# Notebook: a minibinder on the helical face of a PRD domain protein

The surface in question was a mostly helical face of a PRD domain protein from *Anaerotruncus colihominis*, edged by a few loop residues. PRD domains are best known from bacterial regulators controlled by phosphorylation. The binder was a 64-residue minibinder built from helices. Every structure and every binding effect described here was computed, not measured in a laboratory.

Target sequence: MTTLDRVKNVEEKMELTPELSASVEKHVPALLEDLEREGVAFDENSGIGFISHAINLVKRLESGEKVNDLGEDVLSQLEKDALNASRKVLEPIEKAYGITLDHSELALVTIHVQAAMMKMKKA

Starting binder sequence: SEPLSDAEFSELVIVTGIILIRLKRSGKKPSPELKEEIKEMIEKVAKVNPDEGEFLLEMLEELQ

Co-folded model of the target and the binder:
Amino acid sequence: MTTLDRVKNVEEKMELTPELSASVEKHVPALLEDLEREGVAFDENSGIGFISHAINLVKRLESGEKVNDLGEDVLSQLEKDALNASRKVLEPIEKAYGITLDHSELALVTIHVQAAMMKMKKA
Amino acid sequence: SEPLSDAEFSELVIVTGIILIRLKRSGKKPSPELKEEIKEMIEKVAKVNPDEGEFLLEMLEELQ
């Protein structure tokens, strides 16, 4: 099963317009692949959670909708290696949309990344 | 019983996720009272996005 196939399986549960699906399929598989290059692997359930989040991130980017920015302090509670991986893999989507994701958006991605990294260390 | 806004949903995921990360990092088990509060937050998340709810629930189960 390809990374794109994993993304499509999650998309089927979410009623996306064809335009949004195209944007999702451009960006979300790339996020997963970039994370794998950073040494971050998701199992089946954690992968579904991350992909579902990433689809909603793309949806917010397309609509201009924003989450409440909780400020820099939320980032201080996350591991630096998880933050660094998250920042790195988010750069292409930030460039594509011409924006910088706020602290809460970065924190949301990083929570998924850090959970995956912690699970890998205990295995 | 009011559905969470997108902003409230995102805040709840961050708060719940950070609590779970802190517990896992410390090796501590949540008290029964804290565990119930975490379950309530996860249920609210799951009503909006079942996949994110399941993610958080798995994190909670891994503490035990």

The middle of the target's surface was nonpolar: Leu70, Leu108, Ile111 and Ala115. Around it lay polar and charged residues, including Asn45, Asn68, Gln77 and Glu79, with Lys119 and Lys122 supplying positive charge. The binder covered this face with its first and third helices. Each round below altered the running best, which at the outset was the starting design.

## The first helix near Val67, Asn68 and Leu70

The first round made the change S10E, and predicted affinity stayed about level. The binder's Ser10, on helix 1, had packed only against the target's Val67. Glu10 kept that contact, added Arg60 and Leu108, and formed a salt bridge with Arg60. Opposite charges suit each other, but the extra contacts brought no predicted gain. The starting design remained the running best.

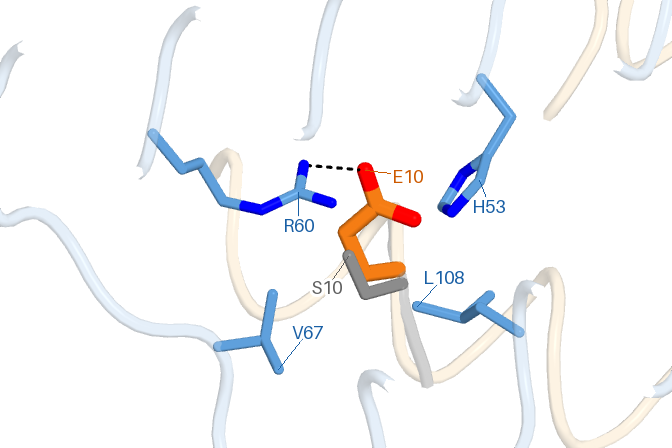
Close-up of S10E, with the old side chain in gray, the new one in orange and the target's Arg60, Val67, Leu108 and His53 in blue. The close-ups each come from a single predicted structure, whose polar contacts are dashed; a bond that most other predictions lack is treated as absent in the text.

The next round made the change I14R, on the same helix. It was predicted to bind far worse, and was not kept. Ile14 had packed against the target's Leu70, Ser104, Leu108 and Ile111. Arg14 still touched Leu70 and Ile111 and picked up Val74, but lost Ser104 and Leu108. A likely reason is that a charged side chain was a poor match for such nonpolar surroundings.

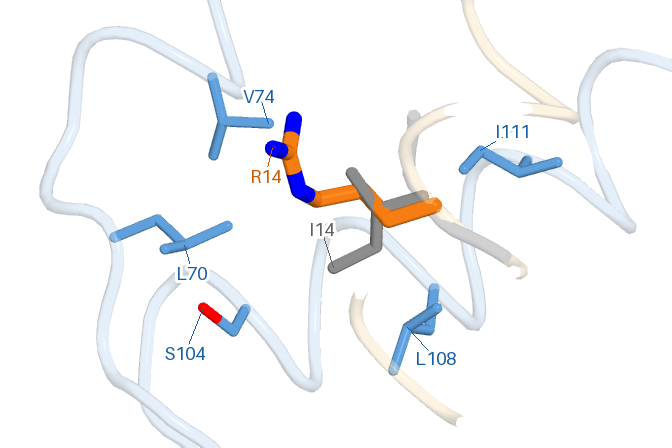
Close-up of I14R, with the target's Leu70, Val74, Ser104, Leu108 and Ile111.

Position 10 came up again with S10Y, made from the same running best. The calculation ranked it about equal, so Ser10 stayed. Tyr10 packed against the target's Arg60, Val67 and Leu108 and hydrogen-bonded to Arg60, while the binder's Glu52 lost its packing on His53. As with Glu10, a larger side chain reached more of the target without a predicted benefit.

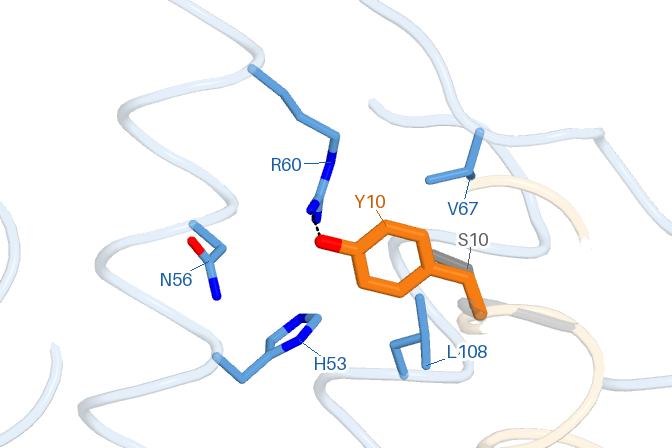
Close-up of S10Y, with the target's His53, Asn56, Arg60, Val67 and Leu108.

The following round joined two helix 1 changes, E11L + I14V. The pair came out far behind in the prediction, and the running best was unchanged. Glu11 had hydrogen-bonded to the target's Asn68 and packed on Asn68 and Leu70; Leu11 kept only Leu70. Val14 held Leu70, Leu108 and Ile111 but lost Ser104. The loss of a polar partner for Asn68 and the smaller side chain at 14 may both have counted, but the round could not separate them.

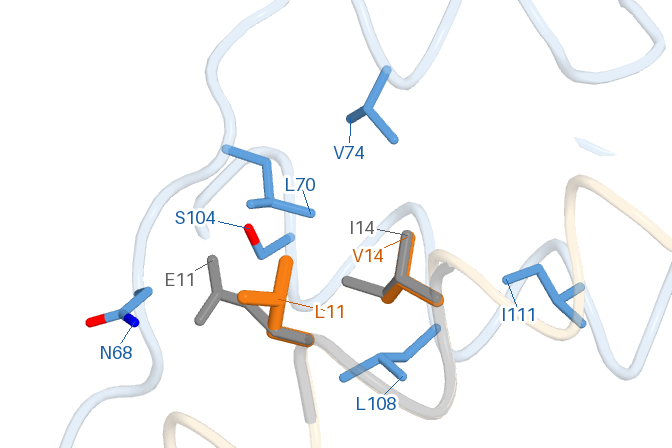
Close-up of E11L and I14V, with the target's Asn68, Leu70, Val74, Ser104, Leu108 and Ile111.

E11M then tested position 11 alone. It was a poorer predicted binder, and Glu11 was retained. Met11 packed on the target's Leu70 but, like Leu11, no longer touched Asn68. The drop probably reflected the lost hydrogen bond, since methionine's nonpolar side chain had little to offer a polar asparagine.

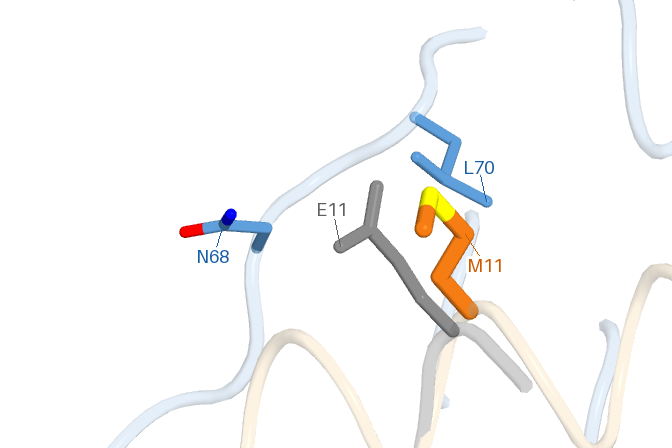
Close-up of E11M, with the target's Asn68 and Leu70.

## From Asn45 to Lys122, and on to Gln77

This round paired a change near the end of helix 1 with one on helix 3: K24N + E58D. The combination was predicted to bind better and became the running best. Lys24 had packed on the target's Met118 and Lys122; Asn24 kept only Met118. Glu58 had packed on and hydrogen-bonded to Asn45, whereas Asp58 gave that up for a salt bridge with Lys119. Both acids sat close to the like-charged Asp43. Moving a positive charge away from Lys122 may have helped, as may the new salt bridge, but neither change was tested alone.

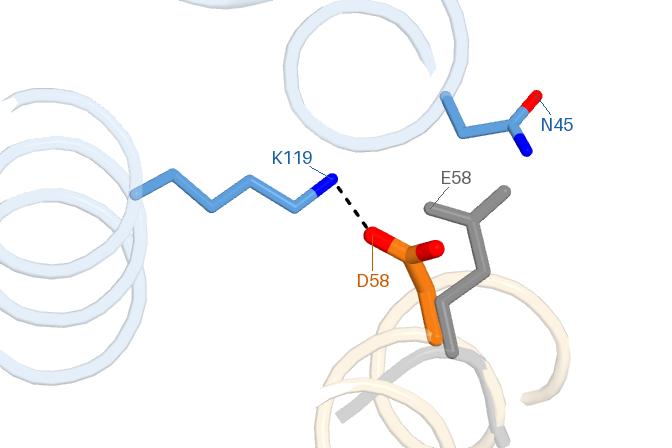
Close-up of E58D, with the target's Asn45 and Lys119.

R22S, on helix 1, was tried on this new running best. Predicted affinity held steady, and Arg22 stayed. Arg22 had hydrogen-bonded to the target's Gln77, while the shorter Ser22 hardly reached it. The binder's Ile18 gained contacts with Leu78 and Ile111, as Ile14 lost Ile111. Those shifts might have offset the missing hydrogen bond, or the bond may have counted for little.

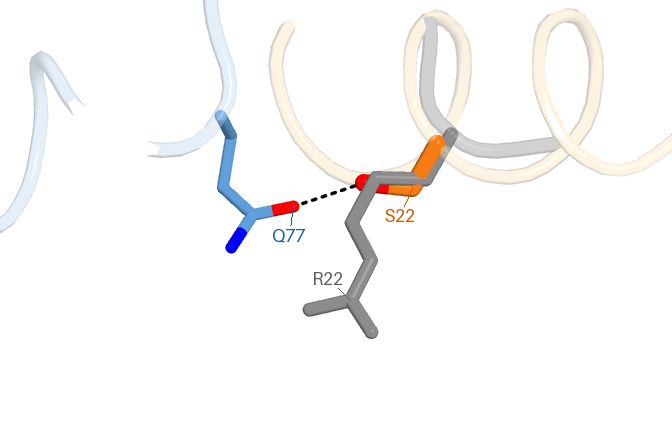
Close-up of R22S, with the target's Gln77.

## Helix 3 against Ala115

M59L changed a helix 3 residue that packed on the target's Ala115. The result was a near tie, so the running best kept Met59. Leu59 also packed on Ala115, replacing one nonpolar side chain with another, which fits the lack of a predicted difference. Small rearrangements elsewhere had no visible effect on the ranking.

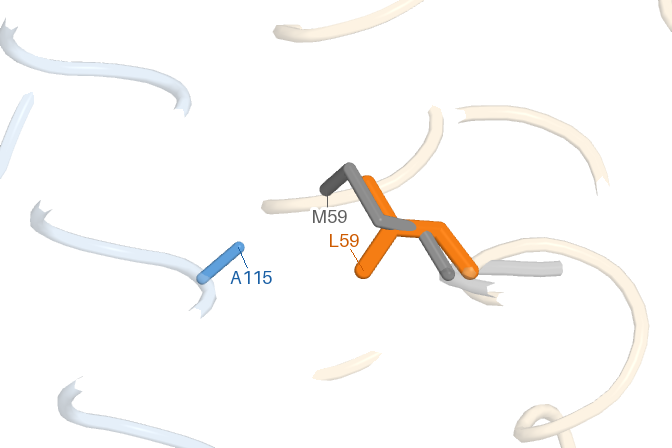
Close-up of M59L, with the target's Ala115.

M59D came next at the same position. It was strongly disfavored by the calculation, and Met59 stayed once more. Asp59 made little contact with the target's Ala115, and the binder's Asp58 lost its salt bridge with Lys119. The likeliest reading is that a short, charged side chain could not replace a nonpolar one beside alanine.

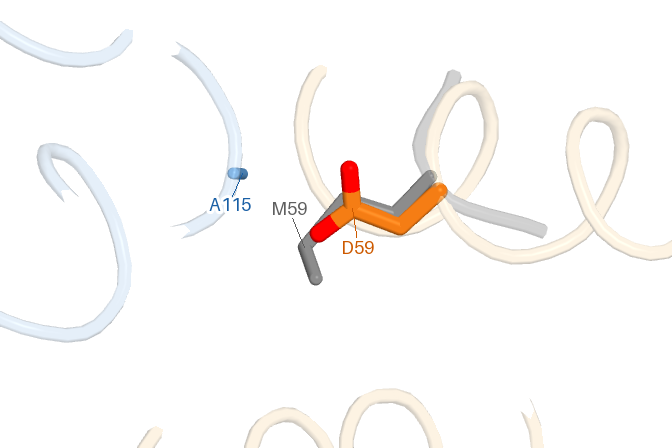
Close-up of M59D, with the target's Ala115.

## The start of helix 1 at Asn68

The change A7S came near the start of helix 1. It came out ahead in the prediction and became the running best. Ala7 had been only just within reach of the target's Asn68. Ser7 packed on that residue and hydrogen-bonded to both its side chain and its backbone. Adding a small polar group beside a polar asparagine probably accounted for the gain.

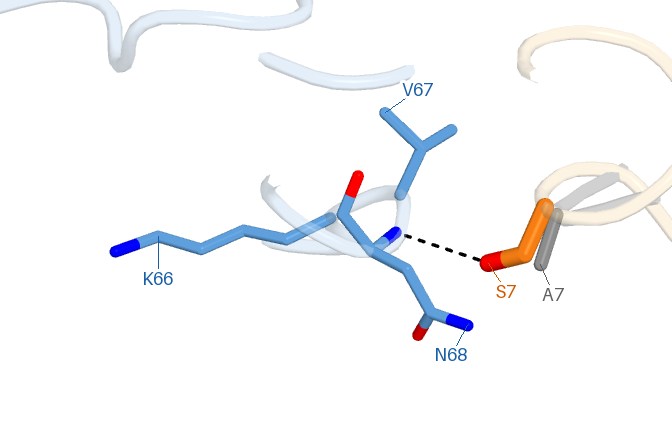
Close-up of A7S, with the target's Lys66, Val67 and Asn68.

## Helix 2 and the loop before it

K35A altered helix 2, on the new running best. It was predicted to bind about as well as before, and Lys35 stayed. Neither Lys35 nor Ala35 held a steady contact with the target, so a flat result was unsurprising. A hydrogen bond from the binder's Asp51 to the target's Ser52 appeared elsewhere, without changing the ranking.

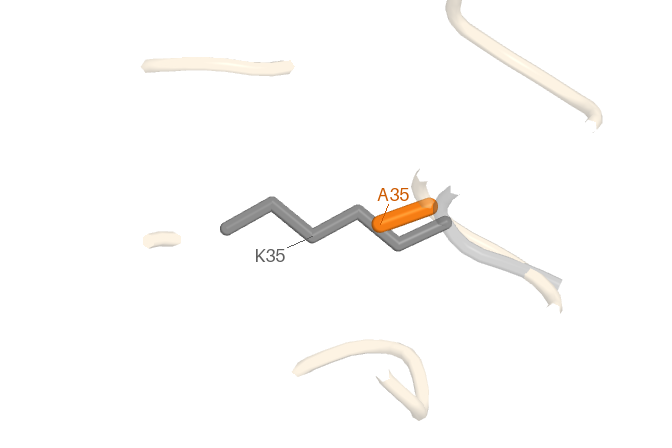
Close-up of K35A, where no target residue was close enough to be drawn.

K28E reversed the charge of a residue in the loop between helices 1 and 2. Here too the calculation found no real difference, and Lys28 was kept. Neither side chain held a steady contact with the target. Even a full swap of charge seemed to matter little at this distance from the interface.

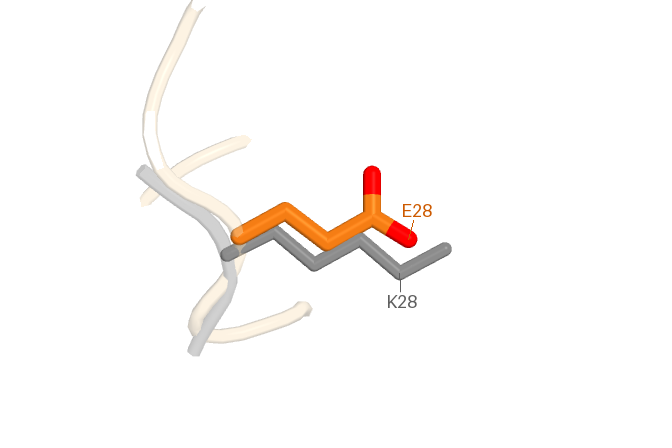
Close-up of K28E, where no target residue was close enough to be drawn.

## Helix 1 over Leu108, Ile111 and His112

The change V13F put a larger, aromatic side chain on helix 1. Predicted affinity increased, and the design became the running best. Val13 had packed only on the target's Leu108; Phe13 covered Leu108, Ile111 and His112. Nearby, the binder's Ser10 gained Leu108, Ile14 gained Ala107, and Phe55 exchanged Ile111 for Gly49. The wider nonpolar contact made by Phe13 was the most probable source of the improvement.

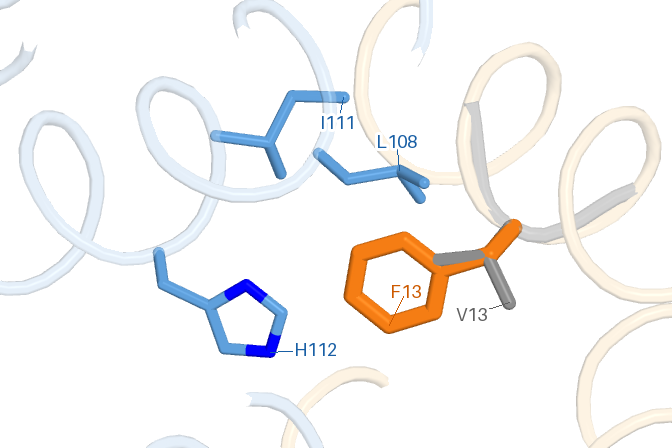
Close-up of V13F, with the target's Leu108, Ile111 and His112.

## Helix 1 at Glu79

R25N removed a positive charge from helix 1. The design ranked level with the running best, so Arg25 remained. Arg25 had formed a salt bridge with the target's Glu79, while Asn25 made only slight contact with Glu79 and Gln114. On paper this was a real loss, and the contacts did not explain why the prediction failed to drop.

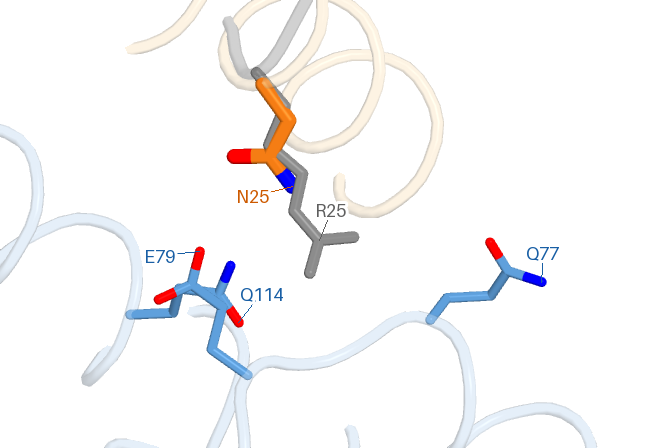
Close-up of R25N, with the target's Gln77, Glu79 and Gln114.

R25Q tried a longer uncharged side chain in the same place. The prediction again barely moved, and Arg25 stayed in the running best. Gln25 hydrogen-bonded to the target's Glu79 and packed on Met118. With the asparagine result, this suggested that the salt bridge to Glu79 added little to predicted binding.

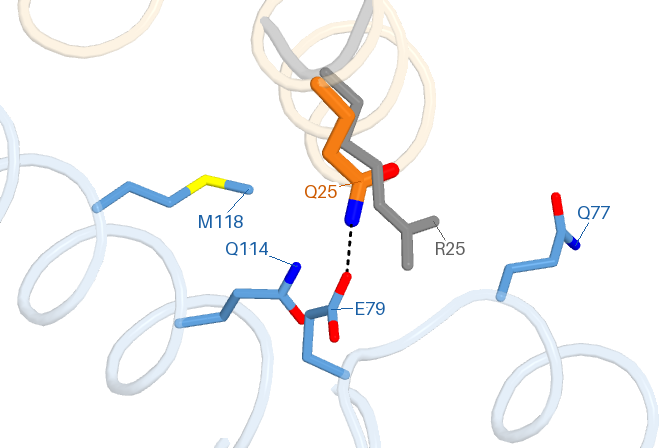
Close-up of R25Q, with the target's Gln77, Glu79, Gln114 and Met118.

## Helix 3 between Ser46 and Ala115

F55H changed an aromatic residue on helix 3. It was predicted to bind worse, and Phe55 was kept. Phe55 had packed on the target's Ser46, Gly49, His112 and Ala115. His55 lost Gly49 but touched Phe42 and Phe50, and hydrogen-bonded to His112 and to the backbone of Ser46. Other parts of the binder lost contacts, including the salt bridge between Glu62 and Lys119. Histidine's smaller, more polar ring may have suited this site less well, though its own contact list was no shorter.

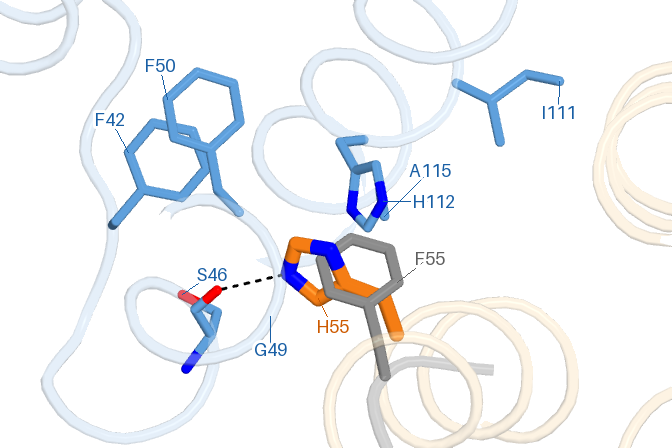
Close-up of F55H, with the target's Phe42, Ser46, Gly49, Phe50, Ile111, His112 and Ala115.

## Helix 3 at Lys119 and Lys122

E62D shortened an acidic side chain on helix 3. The outcome was a draw, leaving Glu62 in the running best. Glu62 had formed salt bridges with the target's Lys119 and Lys122, and its backbone hydrogen-bonded to Lys122. Asp62 kept the backbone bond and the salt bridge with Lys119 but lost the one with Lys122. Keeping a negative charge near these lysines was perhaps enough.

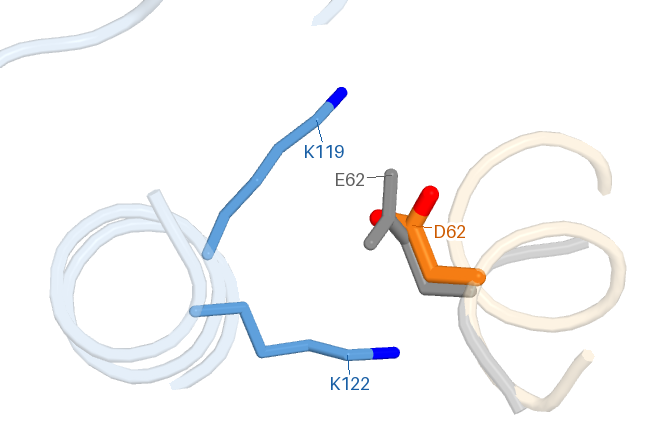
Close-up of E62D, with the target's Lys119 and Lys122.

## Helix 1 beside Glu65

D6E lengthened an acidic residue near the start of helix 1. It was neither a better nor a poorer predicted binder, and Asp6 stayed. Asp6 had sat close to the target's Glu65, a like charge. Glu6 formed a salt bridge with Arg60 instead. As with Glu10, a charge pair with Arg60 brought no predicted advantage.

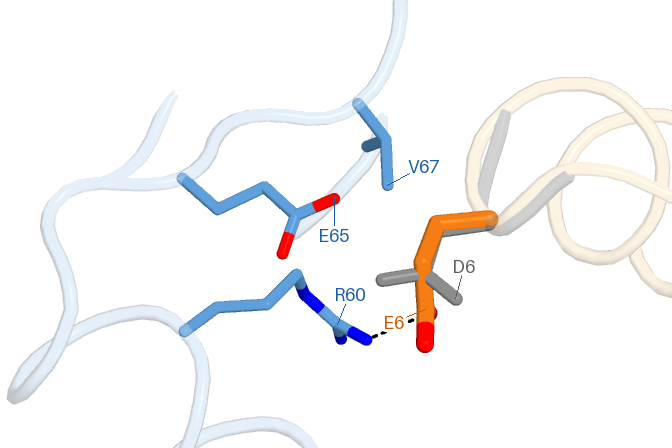
Close-up of D6E, with the target's Arg60, Glu65 and Val67.

## The final complex

The overall best was the design that carried K24N + E58D, A7S and V13F together. It was predicted to bind far better than the starting design.

Final binder sequence: SEPLSDSEFSELFIVTGIILIRLNRSGKKPSPELKEEIKEMIEKVAKVNPDEGEFLLDMLEELQ

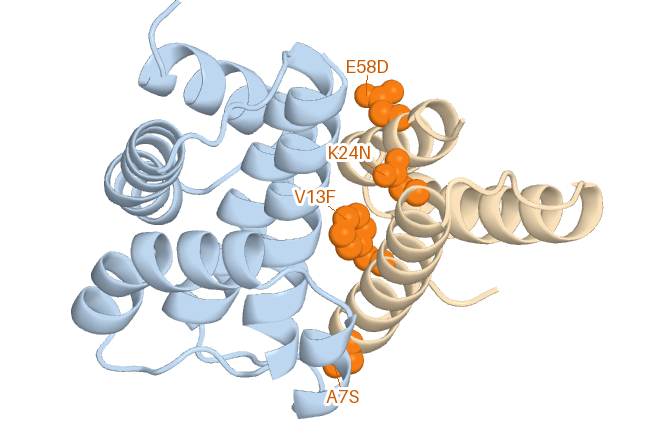
The whole final complex, with the target in pale blue, the binder in pale orange and the side chains that differ from the start as orange spheres.

## What this target wanted from a binder

The predictions favored a nonpolar center. Position 14, facing the target's Leu70, Leu108 and Ile111, favored isoleucine over arginine; valine was tried there only alongside E11L, so its own effect stayed unknown. Position 13 favored phenylalanine over valine, with its broader cover of Leu108, Ile111 and His112. Position 55 favored phenylalanine over histidine. Position 59, against Ala115, accepted methionine or leucine but not aspartate.

Asn68 called for polar partners. Serine at 7 was favored over alanine, and glutamate at 11 over methionine. In the final model Ser7 held the hydrogen bonds to Asn68 while Glu11 packed on Leu70, so glutamate's advantage at 11 was not tested again in that setting.

Near Lys119 and Lys122, an acid at 62 was compatible with strong predicted binding, and glutamate and aspartate did equally well. Asparagine at 24 with aspartate at 58 was favored as a pair, with the credit undivided. The salt bridge from Asp58 to Lys119 was absent from the final model, so it was a weak basis for a rule.

Other positions were forgiving in the changes tried: 6, 10, 22 and 25 at the interface, and 28 and 35 away from it. New contacts with Arg60, or lost ones with Gln77 and Glu79, hardly moved the prediction. The predictions therefore favored filling the nonpolar center and giving Asn68 a polar partner before adding charge pairs at the edge. They advised most clearly against placing a charge at 14 or 59.